Target, a xylose isomerase-like TIM barrel domain-containing protein from Lachnospiraceae: MGITICIENLYDSVGGHLVEGPCCNARKASERMDQFNERYRAEVLGFCFDTGHANIAGIDFERFITTLGSRLKVLHIHDNDGVSDLHQIPFTFTKTRENLSSTDWDGFVRGLKKIRFDGVLSFETAPVLTAFPEEMKEQVLRFIAEIGEYFCGY

Starting design, a 70-residue minibinder: DEDERINRLLEEMLEAAEREARRLAEAGENYRFIFTVDLARRADDDGDADETPPDDDGLIARMRLEKKRV

Predicted starting complex, target first:
Amino acid sequence: MGITICIENLYDSVGGHLVEGPCCNARKASERMDQFNERYRAEVLGFCFDTGHANIAGIDFERFITTLGSRLKVLHIHDNDGVSDLHQIPFTFTKTRENLSSTDWDGFVRGLKKIRFDGVLSFETAPVLTAFPEEMKEQVLRFIAEIGEYFCGY
Amino acid sequence: DEDERINRLLEEMLEAAEREARRLAEAGENYRFIFTVDLARRADDDGDADETPPDDDGLIARMRLEKKRV
């Protein structure tokens, strides 16, 4: 049986503010995955990196991805303002006058290239799709797919 | 300790994932399945059929099937 389950970096809520949650330490998560995979003599554990949760936690994308290496199997891809879990399309939260942090999509791409990522891209952008009129939703999905091709390279 | 509880939850989720993958294979689905497991504290969410019972700190695990083609 060739199955893998993936743990994911999450956020928590403290006093109504979103903060770092479980599995936000790439080294500790890697050690846990290595222990399981050695014990089972198979890749039974892998990692799912969520870009939105990482933004909220202030995670360095390139370093986190690089530390995970081949343990990284799934990407949950979406954007936010670093404060709220908005599930928006990548690149929609770039630098502004008041944005103390913008999503480091360059670091994301550098990390993925460095580890030669070959896993699953999953866009968690349902609120975007919901916001558009029905007759436009296919175009929105097609555009999101093109973003995925951009992250994987040509 | 918390690490031991997390490890036990992950072992349980591995077993659940194996059962689900076997069921899907018998139904003719693709063999390559990847599941995502969310470790969370007890909350007011609706819960899923694949959730584990909360522990002393309300820690639960939720499982979700990702894309099956790669």

The binder's first helix lies against a target helix bearing K28, R32, F36, R39 and Y40. Its first strand pairs with the target backbone at T4 and C6, while its second reaches the target's H76 and E124. All structures and binding outcomes here are computational predictions, and none has been measured.

## Variant 1: L39F and K68R

Binder L39, on the first strand, grazes the target's L10, P22 and C23. K68, on the second, has no lasting contact. What do L39F and K68R do together?

Result: The modelled interaction gets much stronger, and this becomes the running best. F39 packs against target P22 and C23, while R68 finds no partner. Binder L10 also gains target R32 and L45, and binder A17 gains target I5. The larger ring may fill space that leucine leaves open, though this pair alone cannot assign credit.

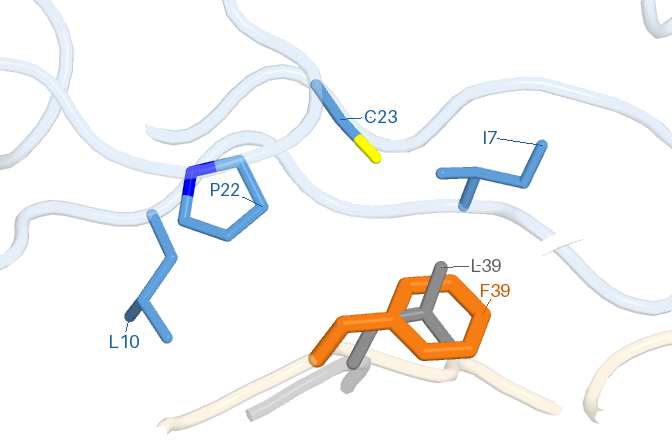
L39F beside target I7, L10, P22 and C23, with the old side chain gray, the new one orange and target residues blue. Throughout, dashed lines are the polar contacts of just the one model drawn; the text goes by what most predictions agree on, which may be fewer bonds.

## Variant 2: E11D

Binder E11, on the first helix, rests on target F36 and forms a salt bridge with R39. How does E11D, one carbon shorter, compare?

Result: The modelled interaction is far weaker. D11 keeps both contacts and adds a hydrogen bond to target Y40, but binder L10, V37 and M63 lose contacts with target I7, E8 and I5, respectively. Reaching the same partners with a shorter side chain may shift the binder.

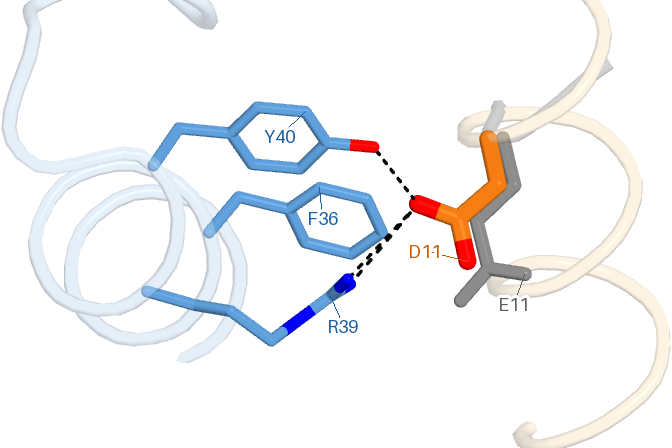
E11D with target F36, R39 and Y40.

## Variant 3: E11R and T36E

Binder E11 pairs with target R39, and T36, on the first strand, packs against target E8 and C48. What follows from E11R with T36E?

Result: The modelled interaction weakens sharply, and no reliable binding arrangement emerges. Each substitution could put like charges together, R11 near target R39 and E36 near target E8, but their effects cannot be separated here.

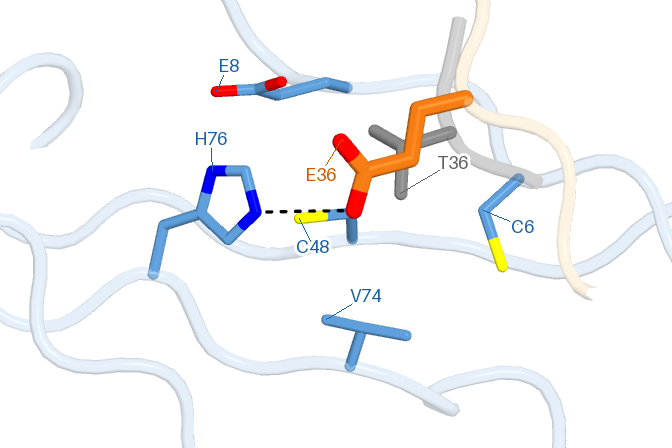
T36E with target C6, E8, C48, V74 and H76.

## Variant 4: F39L

Binder F39 sits on target P22 and C23. What happens when F39L restores leucine while R68 stays?

Result: The modelled interaction becomes much weaker. L39 only brushes target L10 and P22, and the contacts that binder L10 and A17 gained in variant 1 disappear. This isolates phenylalanine's contribution: its broad ring probably helps seat the whole binder.

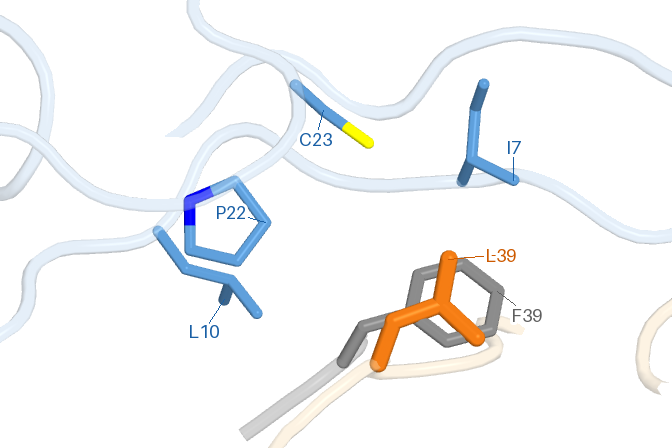
F39L with target I7, L10, P22 and C23.

## Variant 5: M13Y

Binder M13, on the first helix, lightly touches target I5. How does M13Y fare?

Result: A large weakening of the modelled interaction follows, with no dependable placement of the binder. The rigid ring may not fit where flexible methionine does, but there are no contacts to confirm this.

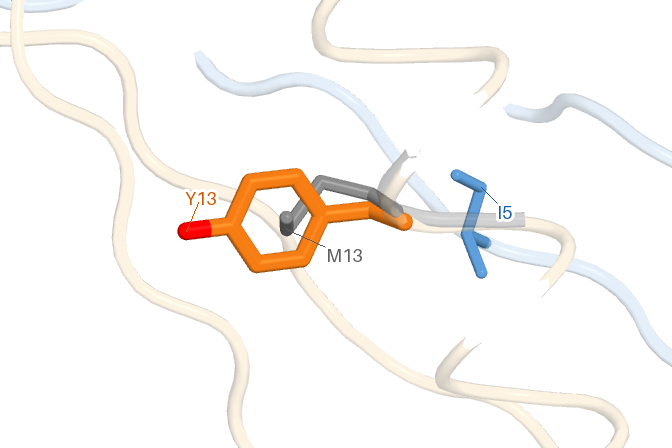
M13Y with target I5.

## Variant 6: R32V and T36S

On the binder's first strand, R32 grazes target G2, and T36 packs against target E8 and C48. What do R32V and T36S change?

Result: The modelled interaction gets much weaker. V32 still grazes G2, while S36 only skims target C6 and H76. Binder Y31 gains a backbone bond to G2, but binder D38 and M63 lose packing. Threonine's missing methyl group may matter, although R32V could also contribute.

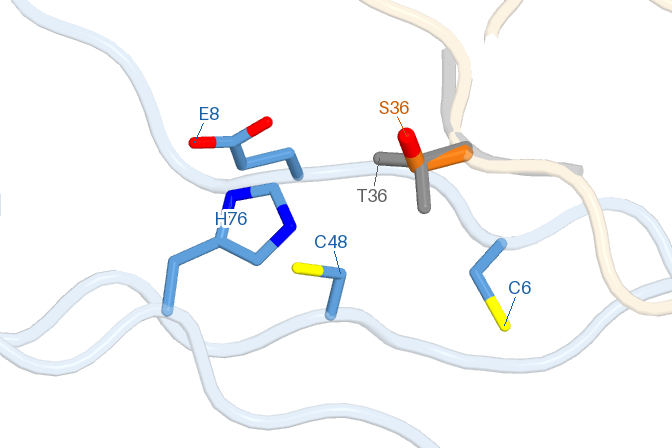
T36S with target C6, E8, C48 and H76.

## Variant 7: A25R

Binder A25, on the first helix, makes no persistent contact with the target. What is the effect of A25R?

Result: The modelled interaction strengthens greatly, and this variant is the new running best. R25 hydrogen-bonds to the backbone of target G2, and binder E11 gains a hydrogen bond to target Y40. Arginine's reach probably lets it secure the target's N-terminus.

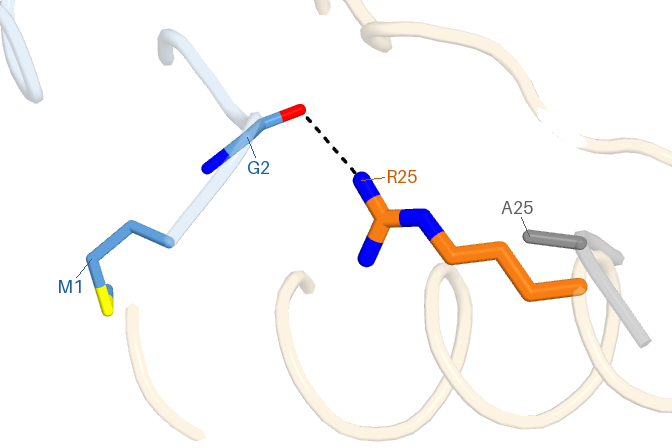
A25R with target M1 and G2.

## Variant 8: E11D

Binder E11 now contacts target F36, R39 and Y40. How does E11D behave with R25 present?

Result: Again the modelled interaction is far weaker. D11 holds R39 and Y40 but leaves F36, and binder V37 loses its contacts with target I7 and E8. As in variant 2, side-chain length seems to matter even when charge is preserved.

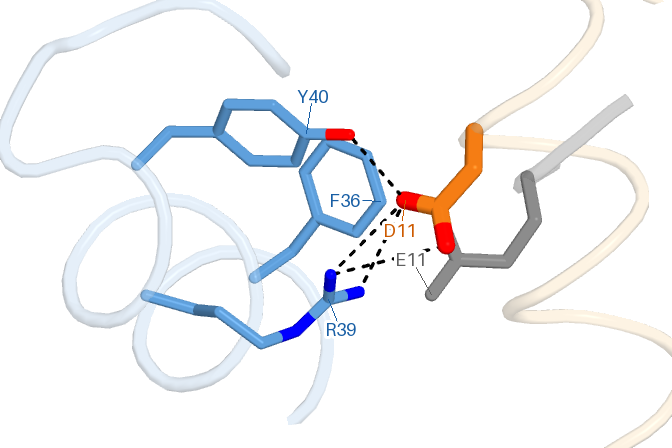
E11D with target F36, R39 and Y40.

## Variant 9: E2L

Binder E2, at the start of the first helix, just brushes target P22. What does E2L do?

Result: The modelled interaction loses much of its strength. L2 has no lasting partner. The binder's first strand gains contacts with target I3 and T4, but binder E11, A17 and R25 let go of target Y40, I5 and G2. Local contacts do not explain this rearrangement.

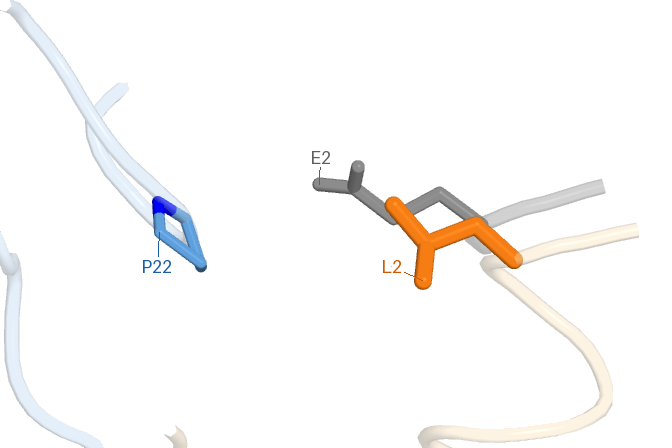
E2L with target P22.

## Variant 10: E11D and R32P

Binder E11 touches target F36, R39 and Y40, while binder R32 grazes target G2. How do E11D and R32P fare together?

Result: They leave the modelled interaction much weaker. Both positions keep their contacts, but binder A17, R25 and V37 lose target I5, G2 and I7. E11D is already unfavorable alone, and proline, lacking a backbone NH, may also disturb the strand.

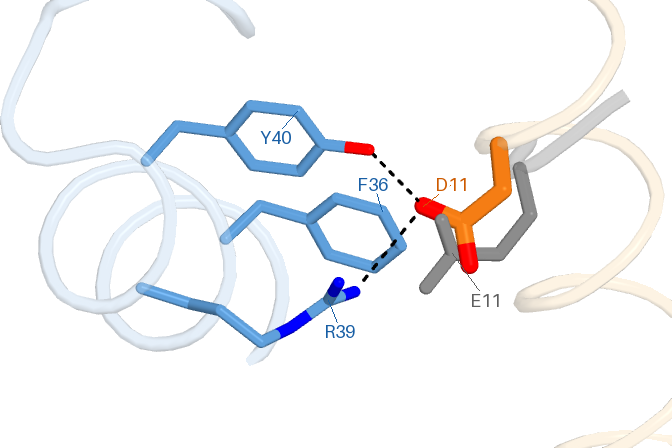
E11D with target F36, R39 and Y40.

## Variant 11: D38Q and R69P

Binder D38, on the first strand, packs on target L10 and lies near the like charge of target E8. R69, on the second strand, has no steady partner. What comes of D38Q with R69P?

Result: The modelled interaction gets far weaker. Q38 hydrogen-bonds to E8 and packs on E8 and L10, while P69 stays out of contact. Binder R25 and R32 gain hydrogen bonds, but E11, A17 and F35 each lose a contact. Proline may distort the second strand and mask a local benefit, though neither substitution is tested alone.

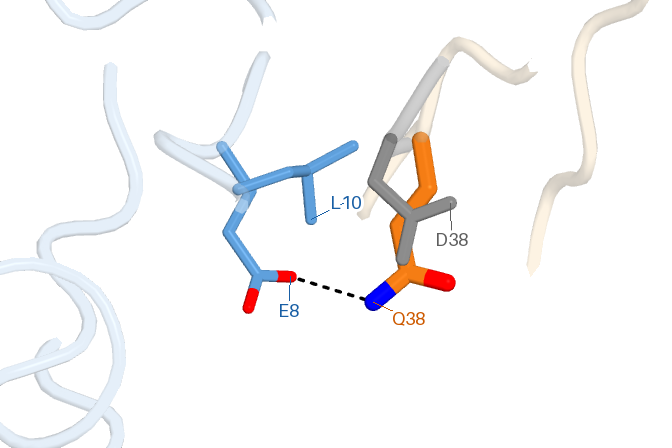
D38Q with target E8 and L10.

## Variant 12: E15A and R32P

Binder E15, on the first helix, has no regular target contact, and binder R32 grazes target G2. What do E15A and R32P bring?

Result: The modelled interaction weakens greatly. Contacts at both positions are unchanged, but binder R25 loses target G2 and binder K67 loses target V120. Both R32P variants lose the R25 bond, which suggests proline as a cause without isolating it.

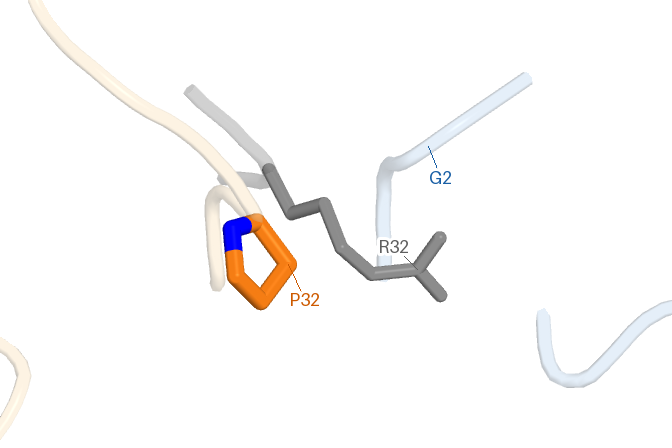
R32P with target G2.

## Variant 13: E11R

Binder E11 packs on target F36 and bonds to R39 and Y40. What does E11R do alone?

Result: A much weaker modelled interaction results. R11 still packs on F36, but the Y40 bond is gone and a like charge now faces R39. Binder F35 and F39 lose target I3 and P22. Repulsion replacing the salt bridge is the likely cause.

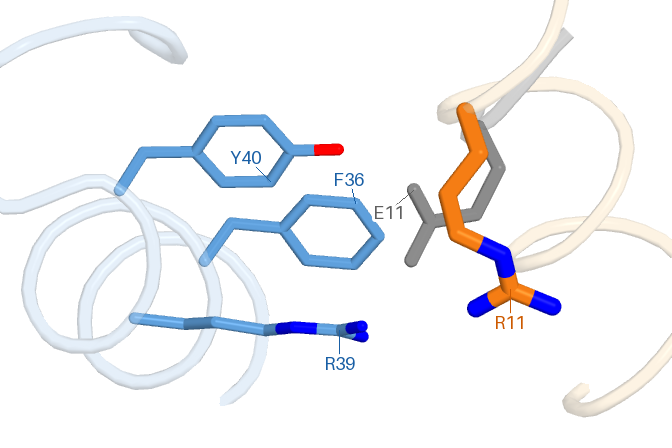
E11R with target F36, R39 and Y40.

## Variant 14: Y31R and D56E

In the binder's loops, Y31 brushes target G2 and D56 has no stable contact. What is the effect of Y31R with D56E?

Result: The modelled interaction gets weaker. Neither position changes its contacts. Binder R25 and R32 gain hydrogen bonds to target M1 and T4, while binder K67 loses target V120. These shifts offer no clear explanation.

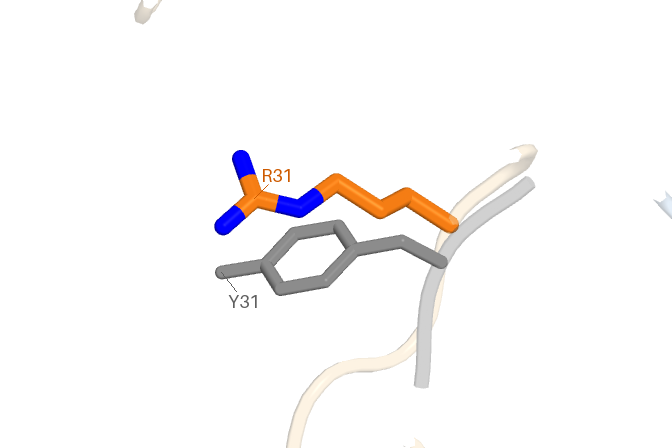
Y31R, with no target residue near enough to draw.

## Variant 15: N7D and E11D

On the binder's first helix, N7 hydrogen-bonds to target R32 and packs on F36, while E11 contacts target F36, R39 and Y40. How do N7D and E11D compare?

Result: The modelled interaction is much weaker. D7 forms a salt bridge with target R32, and D11 keeps R39 and Y40, but both leave F36. Binder E18 gains target I3, while binder D3 loses its bridge to target K28 and binder L10 and A17 lose packing. The added charge apparently cannot offset these losses, though N7D's own effect is unknown.

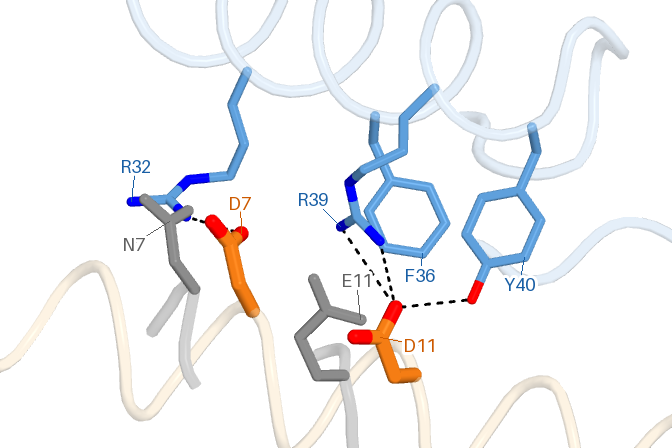
N7D and E11D with target R32, F36, R39 and Y40.

## Variant 16: L59M and E66Q

On the binder's second strand, L59 grazes target P22, while E66 packs on target V74 and H76 and hydrogen-bonds to H76. What follows from L59M with E66Q?

Result: The modelled interaction weakens greatly. M59 has no steady contact, and Q66 keeps only the hydrogen bond. Binder F33 and T36 gain packing, but E11, A17 and R25 each lose a contact. Glutamate may sit better beside the histidine, although L59M could share responsibility.

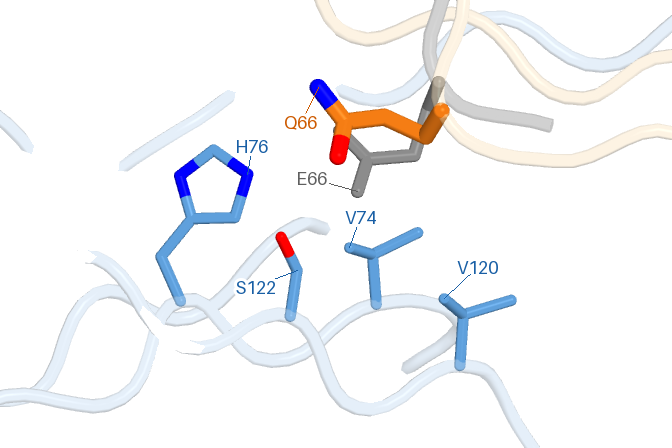
E66Q with target V74, H76, V120 and S122.

## What the predictions favor

The best design overall is variant 7, carrying L39F, K68R and A25R: DEDERINRLLEEMLEAAEREARRLREAGENYRFIFTVDFARRADDDGDADETPPDDDGLIARMRLEKRRV

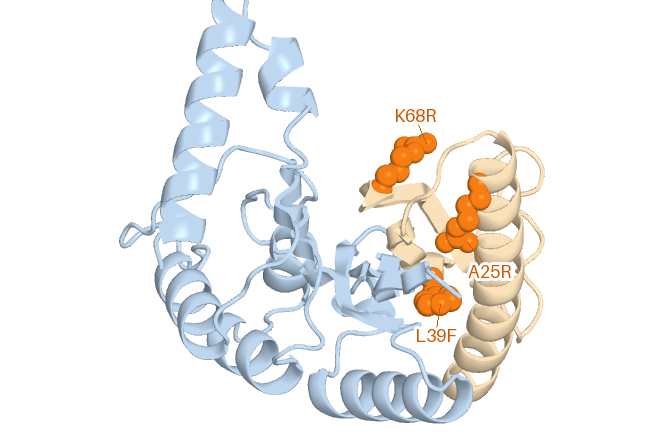
The final complex, with the target pale blue, the binder pale orange and side chains that differ from the start as orange spheres.

The predictions favor a helix and a strand that grip the target together. On the binder's helix, nonpolar L10, L14 and A17 cover target I5, I7 and F36, while D3 and N7 meet target K28 and R32. On the strand, binder F33, F35 and V37 pair with the target backbone from G2 to E8. Binder R64 and E66 add polar contacts around target H76 and E124.

Single substitutions give the clearest preferences: phenylalanine at binder position 39 against target P22 and C23, a long hydrogen-bond donor at 25 for the G2 backbone, and glutamate at 11 to span target F36, R39 and Y40. They argue against aspartate or arginine at 11, tyrosine at 13 and leucine at 2. Paired substitutions suggest, less firmly, keeping binder T36 and E66 and avoiding proline in the strands. Above all, the predictions favor new contacts that leave the rest of the interface in place.